# Designing an antibody against a Micrococcales helix-turn-helix protein

The target is a helix-turn-helix domain-containing protein from Micrococcales, possibly a single domain of it.

Target sequence (residues unprefixed): MTDSTITVTAKRWTHGWELHIGSEDVTQVGSLAHADQQIRDYLDTMDPDVDHSQWTINLVPDQGYEEISQARQARREAEAAEALAAQKIRHVVHTMRHSRGYSITDTAALLGISRARVSQLEKGTDDLVA

Starting antibody Fv (heavy chain H:, light chain L:, each numbered sequentially): VH: EVQLVESGGGLVQPGGSLRLSCAASGFTSIFGWIHWVRQSPGKGLEWVARIRIDTGISRYADSVKGRFTISADTSKNTAYLQMNSLRAEDTAIYYCSRLRYTRSGLRSYWGQGTLVTVSS VL: DIQMTQSPILLSASVGDRVTITCRASQDISNKLAWYQQRTNGSPRLLIYSASNLGSGVPSRFSGSRSGTDFTLTISSLQPEDEADYYCQQYHGKPWTFGAGTKVEIK

Predicted structure:
Amino acid sequence: MTDSTITVTAKRWTHGWELHIGSEDVTQVGSLAHADQQIRDYLDTMDPDVDHSQWTINLVPDQGYEEISQARQARREAEAAEALAAQKIRHVVHTMRHSRGYSITDTAALLGISRARVSQLEKGTDDLVA
Amino acid sequence: EVQLVESGGGLVQPGGSLRLSCAASGFTSIFGWIHWVRQSPGKGLEWVARIRIDTGISRYADSVKGRFTISADTSKNTAYLQMNSLRAEDTAIYYCSRLRYTRSGLRSYWGQGTLVTVSS
Amino acid sequence: DIQMTQSPILLSASVGDRVTITCRASQDISNKLAWYQQRTNGSPRLLIYSASNLGSGVPSRFSGSRSGTDFTLTISSLQPEDEADYYCQQYHGKPWTFGAGTKVEIK
Repeated sequence: MTDSTITVTAKRWTHGWELHIGSEDVTQVGSLAHADQQIRDYLDTMDPDVDHSQWTINLVPDQGYEEISQARQARREAEAAEALAAQKIRHVVHTMRHSRGYSITDTAALLGISRARVSQLEKGTDDLVA
Repeated sequence: EVQLVESGGGLVQPGGSLRLSCAASGFTSIFGWIHWVRQSPGKGLEWVARIRIDTGISRYADSVKGRFTISADTSKNTAYLQMNSLRAEDTAIYYCSRLRYTRSGLRSYWGQGTLVTVSS
Repeated sequence: DIQMTQSPILLSASVGDRVTITCRASQDISNKLAWYQQRTNGSPRLLIYSASNLGSGVPSRFSGSRSGTDFTLTISSLQPEDEADYYCQQYHGKPWTFGAGTKVEIK
């Protein structure tokens, strides 16, 4: 399945939220909790040959977008940094435990983590976190 | 505002060809399907073909497959229906149409139609 | 192709009457059913989409409903401007198909 993403701008008004799609299409919901389904109904009506059940819907407000975008980016960067740190620590644990023969207790002390955490990291499970 | 204007209809003999145009104004939809629908006294409304302007993906009714080709020119906001091997039963008023979502619901836009007469 | 059987073909009624037009699909089409109005010398106009949703700018006297493969258009109080041909159209399967139409006349 190719890239399947749509960006929809949410605009607050007296009776709920307008959902603006492109330059000319608008629909609406009373609460943003219903926005995903409303947008999928729009997609299924306007693009009937395509299955939209797995499309990514990017709902963005018309106000405060830059601040929200910056906060989202900061969180993604923090998550990526955490994943990289976990990958590096697993590698170091493997080296200390298996290449250098250090005990679990000594490995934990050198890394500043618990013995239980060394054991978890050592189990050799495939790391699916990118 | 959205307006659709059909053109290119006329009188043609069986076996002949015509090209219809649907000029659209005031639309910038990201999912821009343009439809051709025809209407005749004997068959009422009959969907003929549609094209998605941004991708060129097209669909046809079985009655016109192999004879009609729908195309689009995005720089002119115009869809075309090339009709070959015309038959008497293709005689109809041909409309183009499209949809737009508005806050108050879905709306369809239709041109005024262009008459195609296939007669010997 | 999915056939849409529409009835009645002709309906004659008085201003103020409740008018009901039916459309039956030859197979399941979910709620992918639209109703169109076409006045004399006019182009078609969308009245109802998704079986029961009112089109933009359409008066609330129009409504649509679904029971299985049977679909109904109702005009709760017929007005003079409602004299027209009415068509159902399915957009579930390819090709999209219309019913044969119902002519509504004012007595």

Every structure and outcome here is a computed prediction, and no affinity has been measured.

## 1. What does H:R98A do?

Predicted binding is essentially unchanged, so the starting design stays. Alanine removes a CDR-H3 salt bridge to E24, in a target loop, but H:R100 forms one instead, which may compensate.

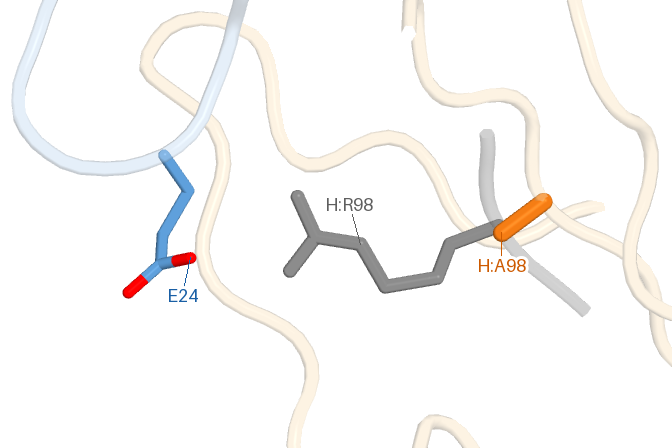
H:R98A beside E24, with the old side chain gray, the new one orange and target residues blue. Here and below, any dashes link polar atoms that lie close in one sampled model; the text follows the consensus of the predictions, so the two can differ.

## 2. How does H:L99Y with H:R103H fare?

The mutant ranks lower and is dropped. In CDR-H3, H:L99 packs against helical M46, while H:R103 lies against W13 and Q28 and forms a salt bridge with E18. Tyrosine may crowd M46, and the shorter, mostly neutral histidine may miss E18, but the mutant cannot be reliably placed on the target.

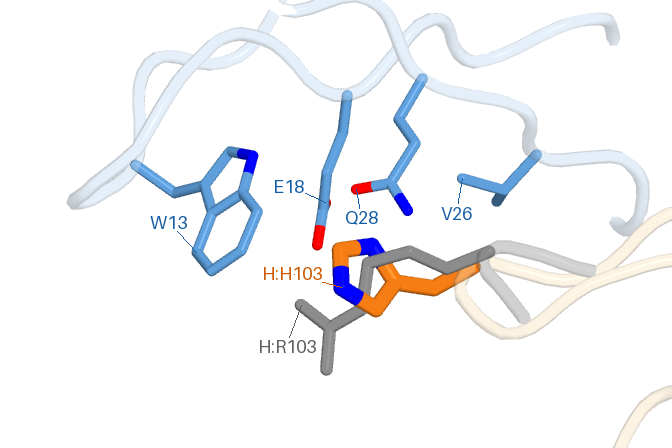
H:R103H with W13, E18, V26 and Q28.

## 3. What follows from H:S29E and H:F31Y?

These CDR-H1 mutations are predicted to be tolerated, without a gain, and are not kept. Glutamate gives up serine's hydrogen bonds to E24 and D25 and brings like charge near both. Tyrosine retains phenylalanine's packing on I6, L43, D47 and W55 but loses Y42 and M46. New packing of H:W33 on D47 may offset these losses.

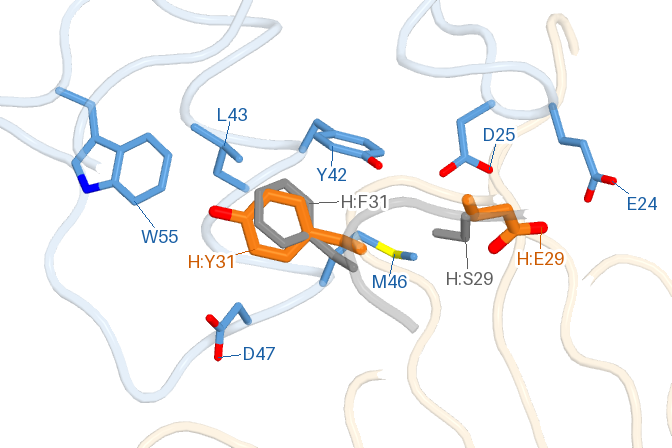
H:S29E and H:F31Y with E24, D25, Y42, L43, M46, D47 and W55.

## 4. What happens with H:F27G and H:R98W?

Predicted binding is reduced, and the pair is discarded. H:F27 only grazes E24, and the H:R98 salt bridge was dispensable in mutant 1. A loosened CDR-H1 or crowding by tryptophan could be responsible, though no dependable complex emerges to show it.

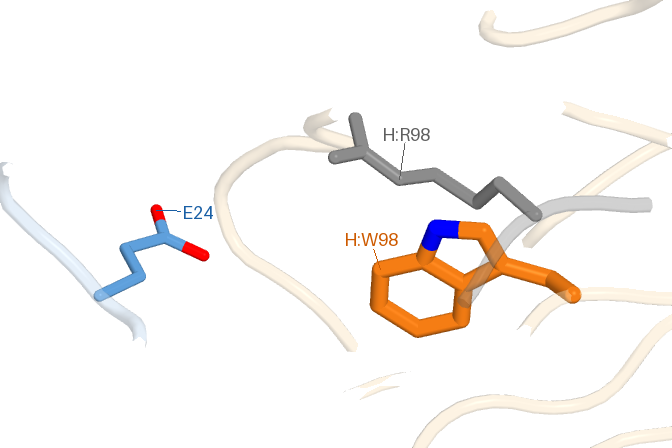
H:R98W near E24.

## 5. How do H:R50L and H:Y101K affect the design?

They are expected to reduce affinity and are left behind. Leucine cannot reproduce the CDR-H2 salt bridge from H:R50 to D49. In CDR-H3, H:Y101 packs against D25, Y42, T45 and M46 and hydrogen-bonds to T45, a role lysine probably fills poorly. The mutant's binding mode is uncertain, and neither mutation is isolated.

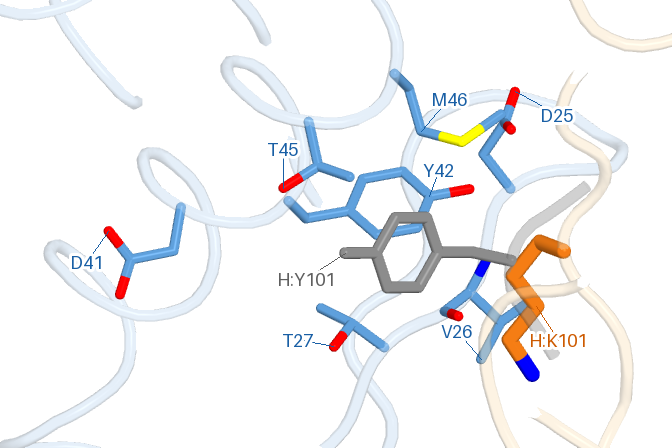
H:Y101K with D25, V26, Y42, T45 and M46.

## 6. What about H:R100D with H:Y101I?

Predicted affinity decreases, so the starting design stands. H:R100 packs against E24 and hydrogen-bonds to its backbone; aspartate would put negative charge beside it. Isoleucine lacks the ring and hydroxyl of H:Y101. Both explanations are tentative because the modelled placement is unreliable.

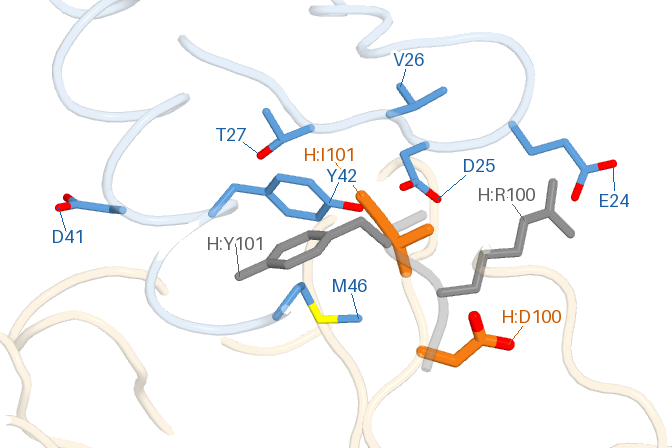
H:R100D and H:Y101I with E24, D25, V26, Y42 and M46.

## 7. What is the effect of H:L106W?

It is predicted to be damaging and is not adopted. This CDR-H3 leucine only brushes T45 and M46. Tryptophan may be too bulky there, although the model finds no convincing fit to inspect.

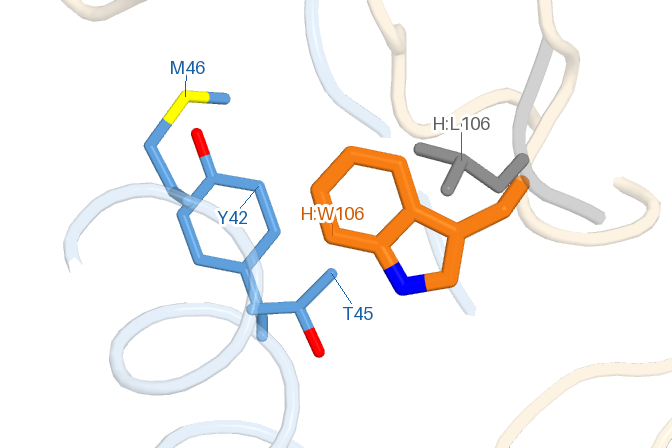
H:L106W near Y42, T45 and M46.

## 8. How does L:K94R perform?

Predicted binding is improved, making this the best design so far. Like lysine, the CDR-L3 arginine packs against D49 and forms a salt bridge with it. Its broader charged group may suit that loop better: L:W96 now also packs on D49, and H:R50 replaces H:R52 as the partner of D47.

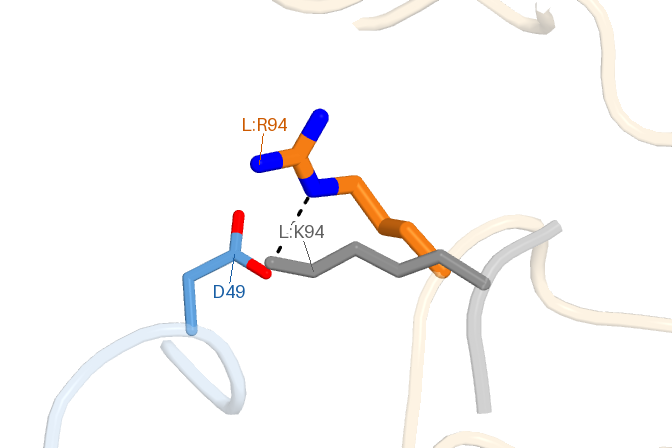
L:K94R beside D49.

## 9. What comes of H:G26S and H:F31M?

Predicted affinity increases, and both CDR-H1 mutations are carried forward. Serine hydrogen-bonds to E24, which glycine hardly reached. Flexible methionine keeps contact with helical Y42 and L43 and trades I6 and W55 for D47, while H:I30 gains packing on G22. Either mutation could account for the gain.

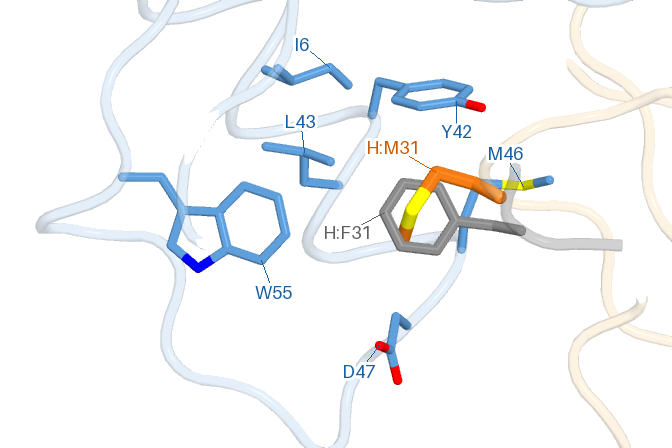
H:F31M with I6, Y42, L43, M46, D47 and W55.

## 10. What does L:S50T change?

Predicted binding stays about level, and serine is retained. Either side chain at this CDR-L2 position merely skims T45. A new salt bridge from L:K32 to D44 brings no evident benefit.

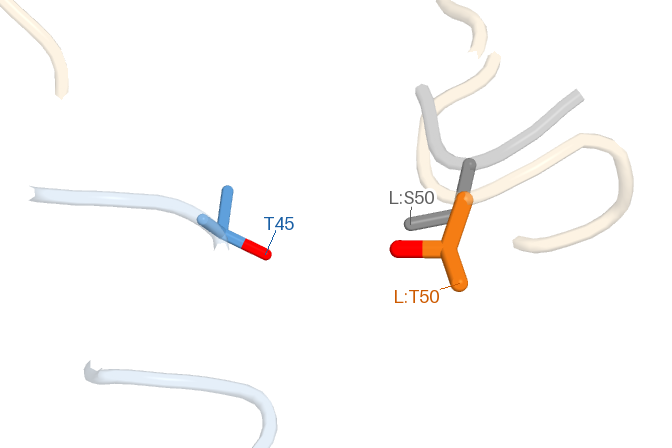
L:S50T near T45.

## 11. How does the design respond to H:T28N?

It ranks far higher and becomes the best design so far. In CDR-H1, threonine hydrogen-bonded to S23 and E24. Asparagine packs on G22 and E24 and hydrogen-bonds to the backbone of S23 and E24 and the side chains of S23 and D25. H:S29 also gains bonds to S23. The amide, a longer-reaching donor and acceptor, seems well matched to this polar turn.

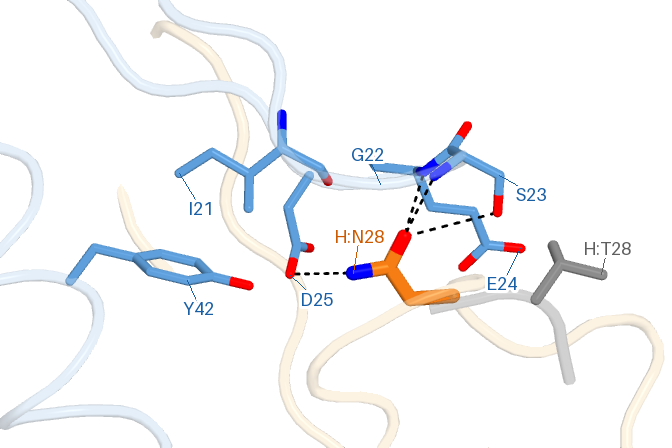
H:T28N with I21, G22, S23, E24, D25 and Y42.

## 12. Where do H:F27P and H:R100S lead?

Predicted binding is sharply reduced, and neither is kept. Serine loses arginine's hydrogen bond to the E24 backbone. Position H:27 still has little target contact, but its neighbours H:S26 and H:N28 lose bonds to E24 and S23, respectively. Proline may distort CDR-H1, though its share of the loss is unknown.

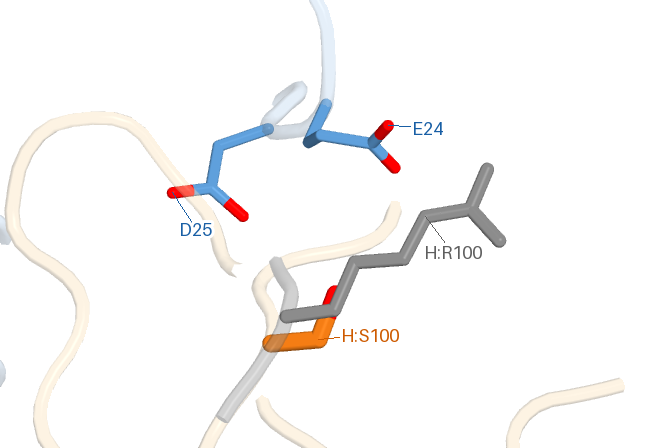
H:R100S near E24 and D25.

## 13. What results from L:Y49N?

The mutant ranks lower, so tyrosine stays. This framework tyrosine has no consistent target contact, and asparagine scarcely meets T45. The contacts do not explain the decline.

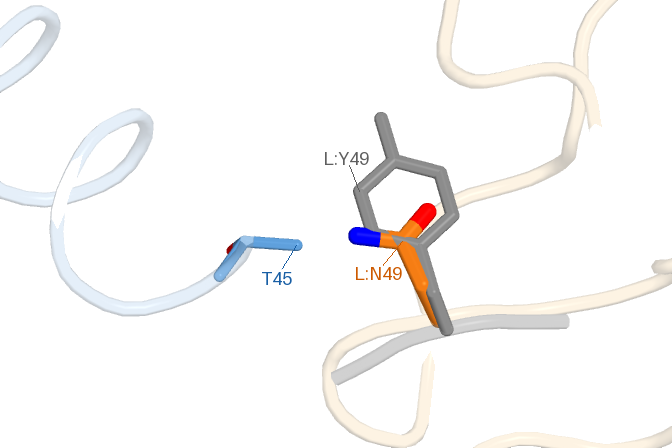
L:Y49N near T45.

## 14. How does H:T55D turn out?

It is expected to reduce affinity and is set aside. Neither residue at this CDR-H2 position steadily touches the target. H:R52 regains its salt bridge to D47, but H:N28 and H:S29 lose hydrogen bonds to the S23–E24 turn, suggesting an indirect effect. Added negative charge may also suit this acidic surface poorly.

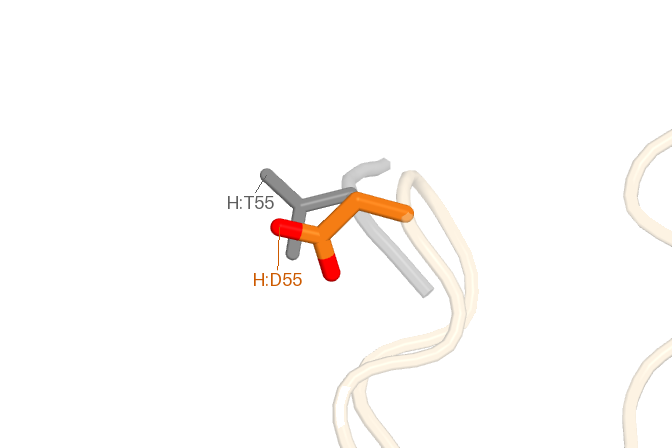
H:T55D, with no target residue close enough to be drawn.

## 15. What do H:R50T and H:T102Y do together?

The pair is predicted to be advantageous and joins the best design so far. Threonine gives up the salt bridges to D47 and D49, while tyrosine preserves the backbone pairing with strand residue V26. H:N28 gains hydrogen bonds to E24 and Y42, and H:W33 packs on M46. A slight resettling may outweigh the lost charge pairs, but neither mutation can be credited alone.

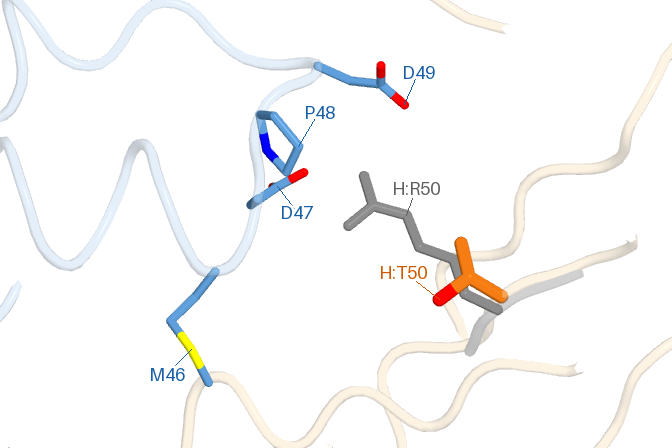
H:R50T with M46, D47, P48 and D49.

## 16. What is the outcome of H:S29M with H:Y102R?

Predicted affinity falls steeply, and the pair is dropped. Arginine keeps the backbone bond to V26. Methionine loses serine's hydrogen bonds to S23, and H:N28 loses contacts with I21, G22 and S23. That hints at a disturbed CDR-H1, without ruling out a cost from arginine.

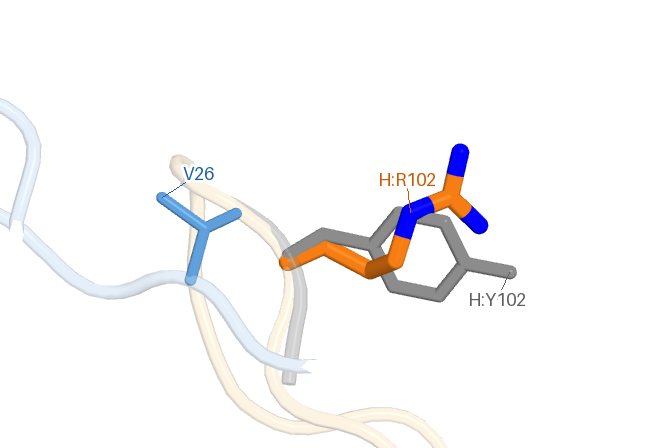
H:Y102R beside V26.

## Which design ranks highest?

Mutant 15 ranks highest, far above the start, with a confidently predicted interface. It carries H:G26S, H:T28N, H:F31M, H:R50T, H:T102Y and L:K94R.

Final sequence: VH: EVQLVESGGGLVQPGGSLRLSCAASSFNSIMGWIHWVRQSPGKGLEWVATIRIDTGISRYADSVKGRFTISADTSKNTAYLQMNSLRAEDTAIYYCSRLRYYRSGLRSYWGQGTLVTVSS VL: DIQMTQSPILLSASVGDRVTITCRASQDISNKLAWYQQRTNGSPRLLIYSASNLGSGVPSRFSGSRSGTDFTLTISSLQPEDEADYYCQQYHGRPWTFGAGTKVEIK

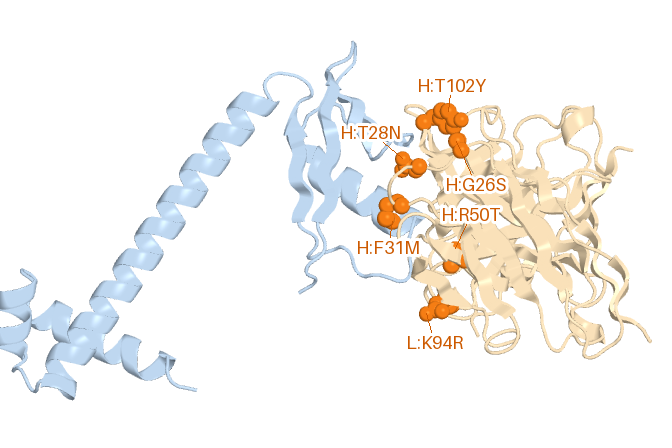
The final complex, with the target pale blue, the binder pale orange and side chains that differ from the start as orange spheres.

## What does this target want from a binder?

The predictions favor compact hydrogen-bonding side chains along I21–D25, above all asparagine at H:28, flanked by serines at H:26 and H:29. Against the Y42–M46 helical face, the best design places hydrophobic and aromatic groups: H:M31, H:W33, H:L99 and H:Y101. The backbone at H:101 and H:102 pairs with V26.

Arginines meet the surrounding acids: L:R94 at D49, H:R103 at E18, and H:R98 and H:R100 at E24. Salt bridges alone are a poor guide, however, since those from H:98 and H:50 could be lost without a net predicted penalty.

The predictions disfavor tryptophan at H:106, aspartate at H:55 and asparagine at L:49. Replacing H:F27, H:L99, H:R100, H:Y101 or H:R103 also looks risky, although these were changed only in pairs. The steepest predicted losses both accompanied a weakened hydrogen-bond network around H:N28, making it the feature most worth protecting.